Side-chain changes in a minibinder against a PPC domain-containing protein

The target is a PPC domain-containing protein, and the sequence shown may be just one domain of it.

Target sequence: MKSKLIYESDGQRTYAVVMAAGDEAMSCLEQFAREVGLSAASLTAIGALRSAELAYFDWETKRYLPIPVEDQVEVASLIGDIAIGPDGKPAIHAHVVLGTRTGSAIAGHLKKANVRPTLEVIVTESPAHLCKRHDPASGLALIDPAT

The binder is a helical miniprotein of 88 residues, with this starting sequence: GERRESRRLLRELERAHERAMRALARRRLNSKTADAVEELEQNARRFFREARRLIRQGDLARFRSRVASQMRYAEARAEVIGQLIEEQ

The site on the target takes in a strand and turn from E8 to R13, a helix end and loop from R34 to S39, the segment from I84 to P90, and the stretch from E125 to R133. The binder faces it with helices 2 and 3. All structures and binding effects described here are computed, and none has been measured. Each variant makes one change to the parent, meaning the best design up to that point.

What does A23E, in the binder's helix 1, do? Predicted binding is essentially unchanged. Neither alanine nor glutamate keeps up any contact with the target, so the new charge probably has nothing to act on. The parent stays as it is.

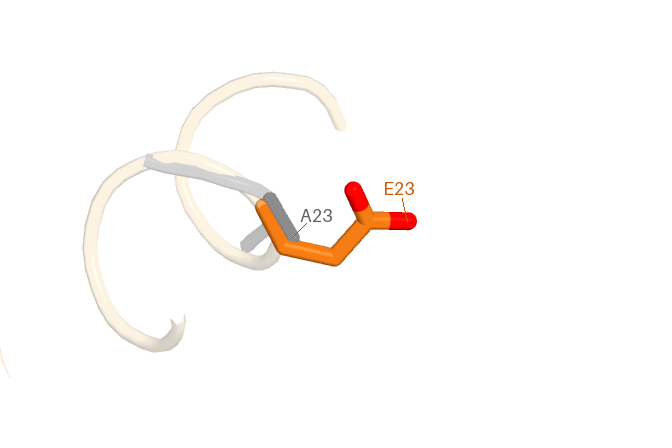
A23E, with no target residue near enough to draw; in the close-ups the old side chain is gray, the new one orange and target residues blue. The close-ups each come from a single predicted structure, whose polar contacts are dashed; the text goes by what most predictions agree on, which may be fewer bonds.

How does A76L, in helix 3, fare? Predicted affinity is lower, and the change is dropped. Alanine rests against target I84 and H129, and leucine reaches C131 as well. Elsewhere, binder E39 gains a salt bridge to target K89 and binder N43 a hydrogen bond to the target's R34 backbone. However, binder R46 and S65 lose their bonds to the backbone of target R34 and D10, and binder R72 leaves target H129. The extra bulk may shift how the helices sit.

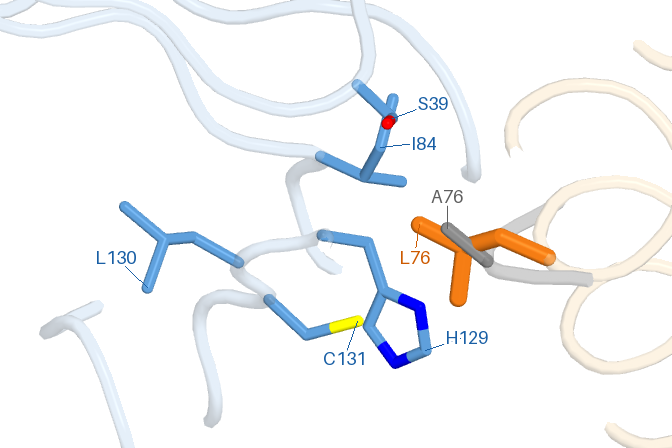
A76L beside target S39, I84, H129, L130 and C131.

What follows from E39R, in helix 2? It is predicted to diminish binding sharply. The parent's glutamate forms a salt bridge with target R34 and lies against K89. The arginine variant cannot be placed reliably on the target, plausibly because it brings a positive charge up to these positive side chains. E39 stays.

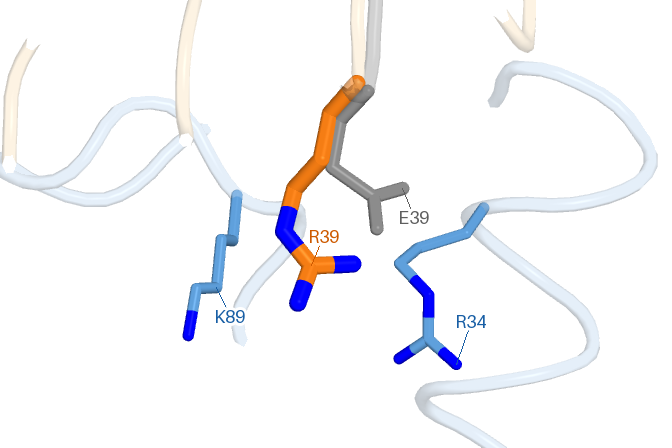
E39R with target R34 and K89.

What is the effect of N43T, also in helix 2? Predicted affinity stays about level. Asparagine and threonine both just graze target R34 and G37, so little seems to depend on the choice between them. Binder V80 picks up a contact with target C131, to no evident benefit, and the parent is kept.

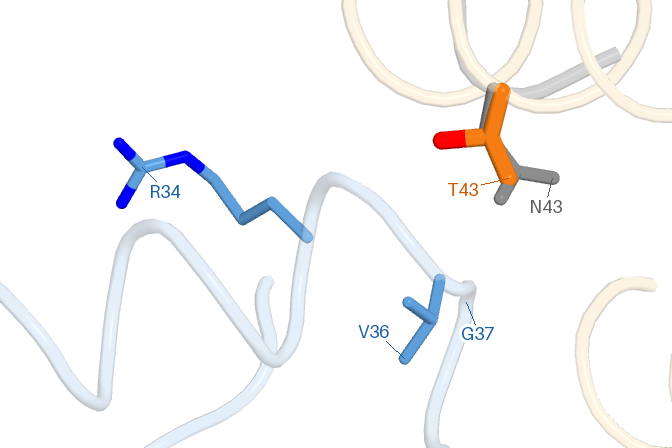
N43T near target R34, V36 and G37.

What happens with S65A, in helix 3? Predicted binding is greatly reduced. Serine nestles against target E8 and S9 and hydrogen bonds to the backbone of D10 and G11. Alanine lacks the hydroxyl, and the modelled complex becomes uncertain, which suggests that polar bonding to this turn helps position the binder. Serine is retained.

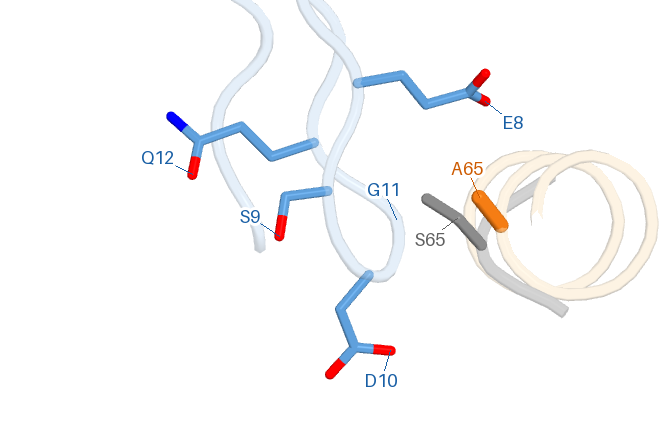
S65A along the target segment from E8 to Q12.

Where does K32I, in helix 2, leave the design? Predicted binding is much the same, so the change is not adopted. Lysine touches target D87 without forming a salt bridge, and isoleucine touches it too, so the positive charge apparently contributes little. Binder E39 also loses its contact with target K89, without a noticeable cost.

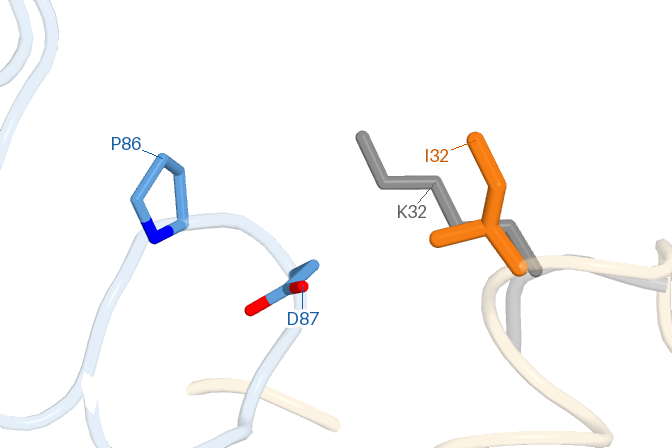
K32I next to target P86 and D87.

How does the design respond to R66M, in helix 3? The change is predicted to diminish binding. Arginine forms a salt bridge with target E8, though it also lies near the positive R13, while methionine makes no lasting contact. Binder S69 gains a hydrogen bond to target R13, and binder V80 reaches target C131. Against that, binder R46 loses its bond to the target's E35 backbone, and binder S65 loses hold of target S9 and D10. The salt bridge seems worth the nearby repulsion, and R66 remains.

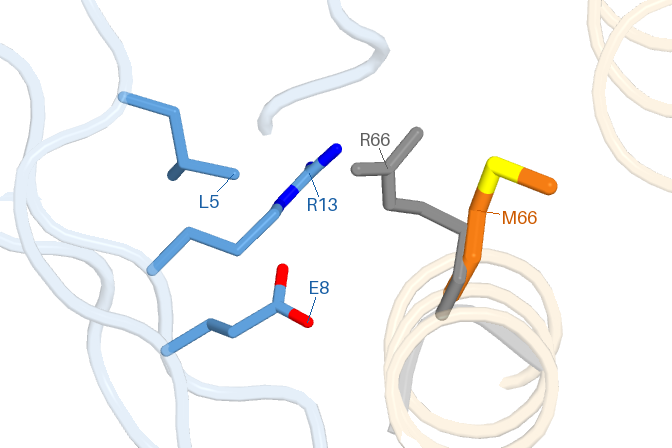
R66M with target L5, E8 and R13.

What does V80F, late in helix 3, do? Predicted affinity is far lower. Valine sits against P86 and G88 in a target loop, whereas the phenylalanine variant finds no dependable placement. A rigid aromatic ring is probably too large to fit beside that loop, and the change is discarded.

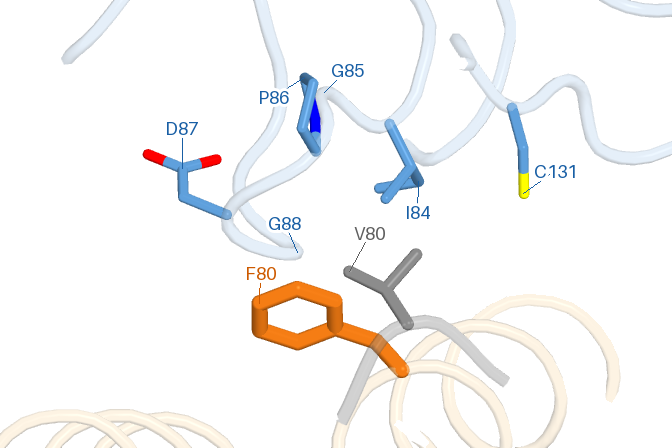
V80F beside the target segment from I84 to G88, and C131.

What comes of R62N, early in helix 3? Predicted binding is severely reduced. Arginine lies along target E8 and forms a salt bridge with it. Asparagine is shorter and neutral, so it cannot supply that charge pairing, a likely reason why the binder's position becomes doubtful. The parent keeps R62.

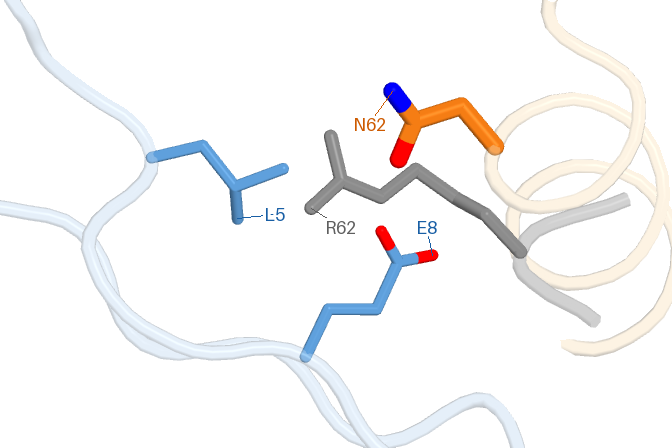
R62N with target L5 and E8.

And how does V80L fare? It is predicted to diminish binding greatly and is set aside. Leucine is hydrophobic like valine but extends farther, and no trustworthy arrangement replaces the parent's fit against target P86 and G88. Together with phenylalanine, this points to a limit on size.

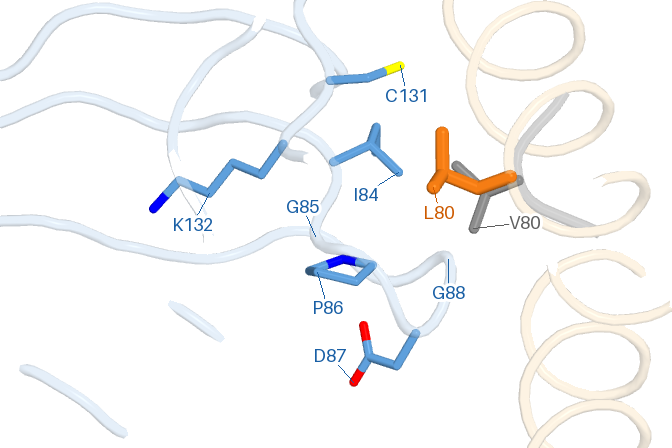
V80L beside the target segment from I84 to G88, with C131 and K132.

What is the result of R46E, in helix 2? Predicted affinity is lower. Arginine hydrogen bonds to the backbone of target R34 and E35, where a helix ends and its exposed carbonyl oxygens suit a positive donor. Glutamate cannot donate those bonds and only brushes E35, itself acidic. Binder S65 also loses its bond to the target's D10 backbone. These losses probably account for the decline, and R46 stays.

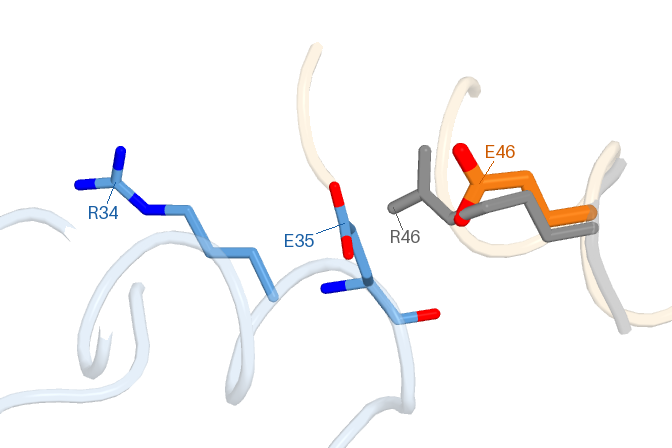
R46E with target R34 and E35.

What happens with Y73W, in the middle of helix 3? Predicted binding is much reduced. Tyrosine fits among target G37, L38, S39, I84 and P90, but with tryptophan the complex can no longer be modelled with confidence. The larger ring system may not fit the same space, so tyrosine remains.

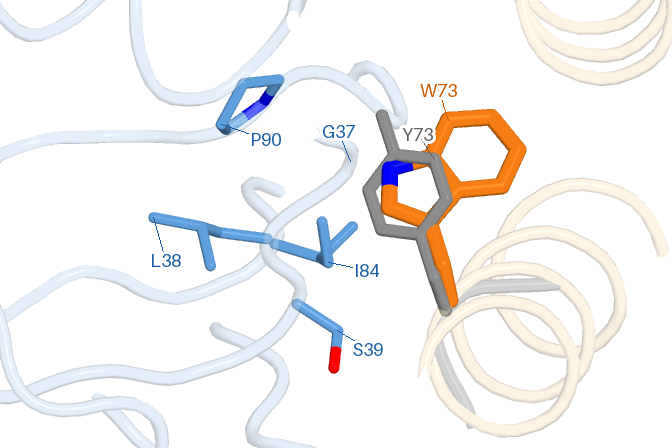
Y73W among target G37, L38, S39, I84 and P90.

What does R62M do? Predicted affinity is lower, though the drop is smaller than with asparagine. Methionine has some of arginine's reach but cannot form its salt bridge with target E8, and this variant's placement is also uncertain. Both replacements suggest that the positive charge matters, so R62 is kept.

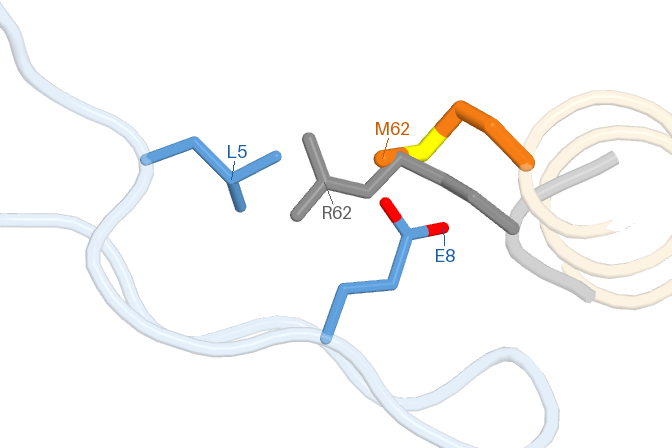
R62M with target L5 and E8.

How does E39K turn out? It is predicted to diminish binding steeply. Lysine replaces the glutamate that pairs with target R34 and touches K89, and no reliable binding arrangement emerges. As with arginine, a lost salt bridge and added repulsion are the likely causes. The change is rejected.

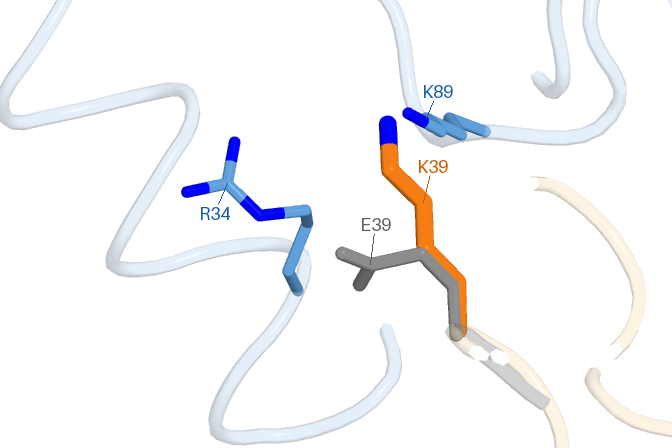
E39K, with the variant laid onto the earlier design's pose, near target R34 and K89.

What is the effect of S65I? Predicted affinity is far lower. Isoleucine puts a branched hydrophobic group where serine bonds to the backbone of target D10 and G11, and the binder's position is left unresolved. Since the small alanine fares similarly, the missing hydroxyl is the simplest explanation, with crowding a possible addition. Serine stays.

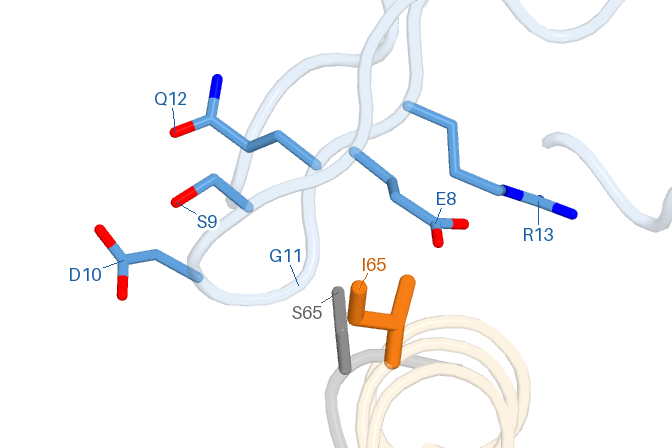
S65I along the target segment from E8 to R13.

What follows from E79V, in helix 3? Predicted binding is about unchanged. Glutamate forms a salt bridge with target R133, while valine has no persistent partner. The bridge appears dispensable, perhaps because water competes for charges at the rim of an interface. The parent carries on with E79.

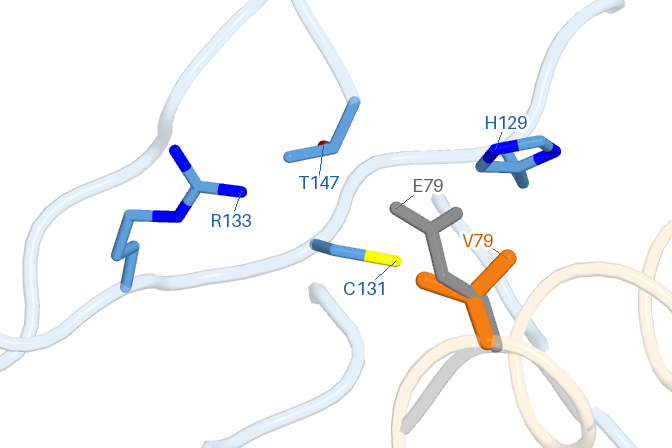
E79V near target H129, C131, R133 and T147.

What happens with S69A, in helix 3? Predicted binding is strongly reduced. Serine hydrogen bonds to the backbone of target G11 and to E125, linking separate stretches of the target chain. Without the hydroxyl, the binder has no well-defined position, suggesting that this link is an anchor. S69 is retained.

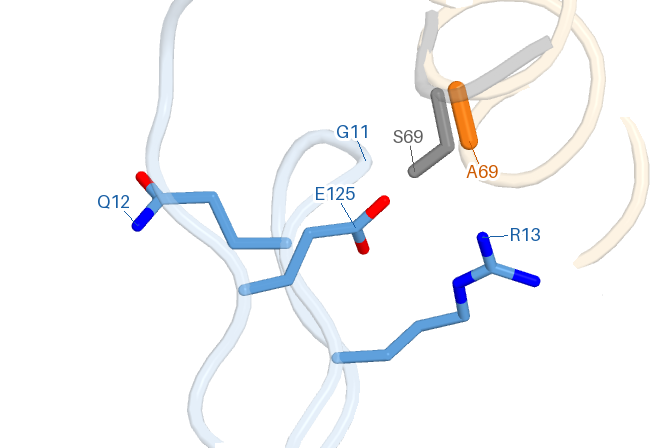
S69A with target G11, Q12, R13 and E125.

How does V80A fare? It is predicted to boost binding greatly, and this variant becomes the parent. Where valine presses against target P86 and G88, alanine only skims I84 and G88. Binder N43 gains a hydrogen bond to the target's R34 backbone and binder R77 meets target K89, while binder Y73 loses contact with target I84. Given the results for leucine and phenylalanine, even valine may crowd the loop, with alanine letting the binder settle more comfortably.

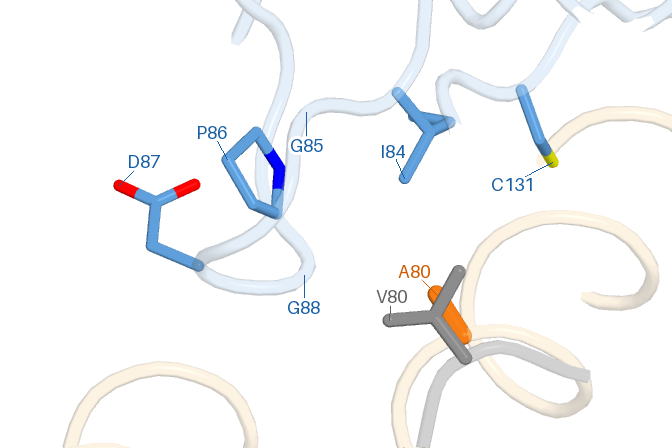
V80A beside the target segment from I84 to G88, and C131.

What does R77A, in helix 3, do? Predicted binding is improved, and the change is carried forward alongside V80A. Arginine hydrogen bonds to the backbone of target G88 and lies against G88 and K89, whereas alanine makes only glancing contact with I84. Binder Y73 and A76 now lean on target I84, and binder E39 moves from simple contact with target R34 to a salt bridge. Binder K32 leaves target D87, and binder N43 gives up its bond to the target's R34 backbone. Removing a long, positive side chain beside target K89 may allow a closer fit that outweighs the lost bonds.

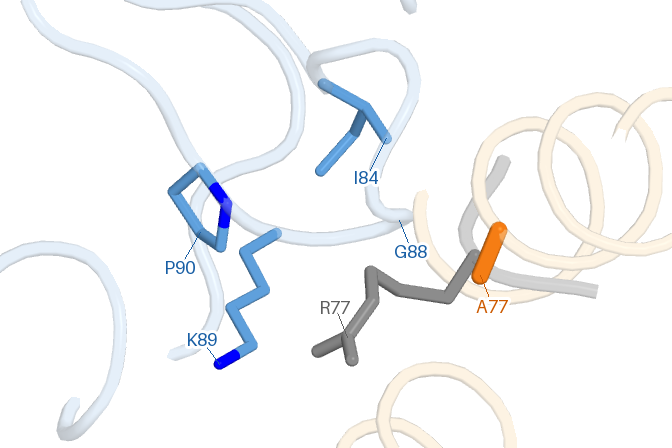
R77A with target I84, G88, K89 and P90.

The best design overall combines V80A and R77A, and its predicted affinity is far higher than that of the starting design. Its interface is modelled with confidence, and includes a salt bridge from binder D35 to target K89 and a contact between binder L84 and target D87.

Final sequence: GERRESRRLLRELERAHERAMRALARRRLNSKTADAVEELEQNARRFFREARRLIRQGDLARFRSRVASQMRYAEAAAEAIGQLIEEQ

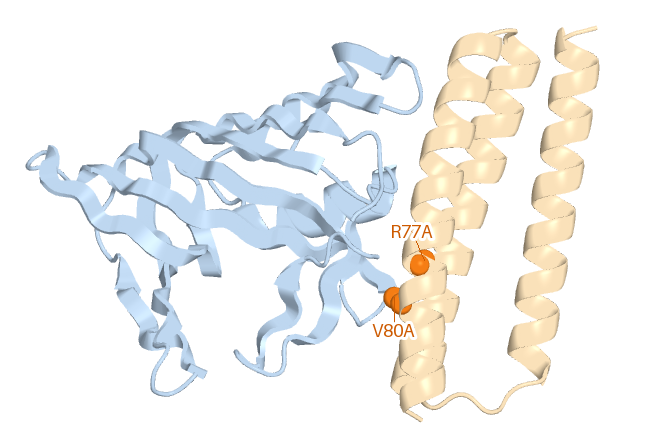
The whole final complex, with the target pale blue, the binder pale orange and the side chains changed by R77A and V80A as orange spheres.

The predictions favor a binder whose helix 3 carries most of the interface. They call for arginines at binder positions 62 and 66 to pair with target E8, serines at 65 and 69 to bond with the target's D10, G11 and E125, and tyrosine at 73 between target L38, I84 and P90. Binder R72 bridges to target E125 and bonds to the backbone of G11, S126 and P127, although no variant tests it. On helix 2, the preferred residues are glutamate at 39, facing target R34 and K89, and arginine at 46, at the end of the target's helix.

Near target I84 and its adjoining loop, the predictions favor small side chains, with alanine at binder positions 76, 77 and 80. Positions 23, 32, 43 and 79 tolerate the changes tried. The things to avoid are added bulk at 73, 76 or 80, a positive charge at 39, a negative charge at 46, neutral replacements at 62 or 66, and loss of the hydroxyl at 65 or 69.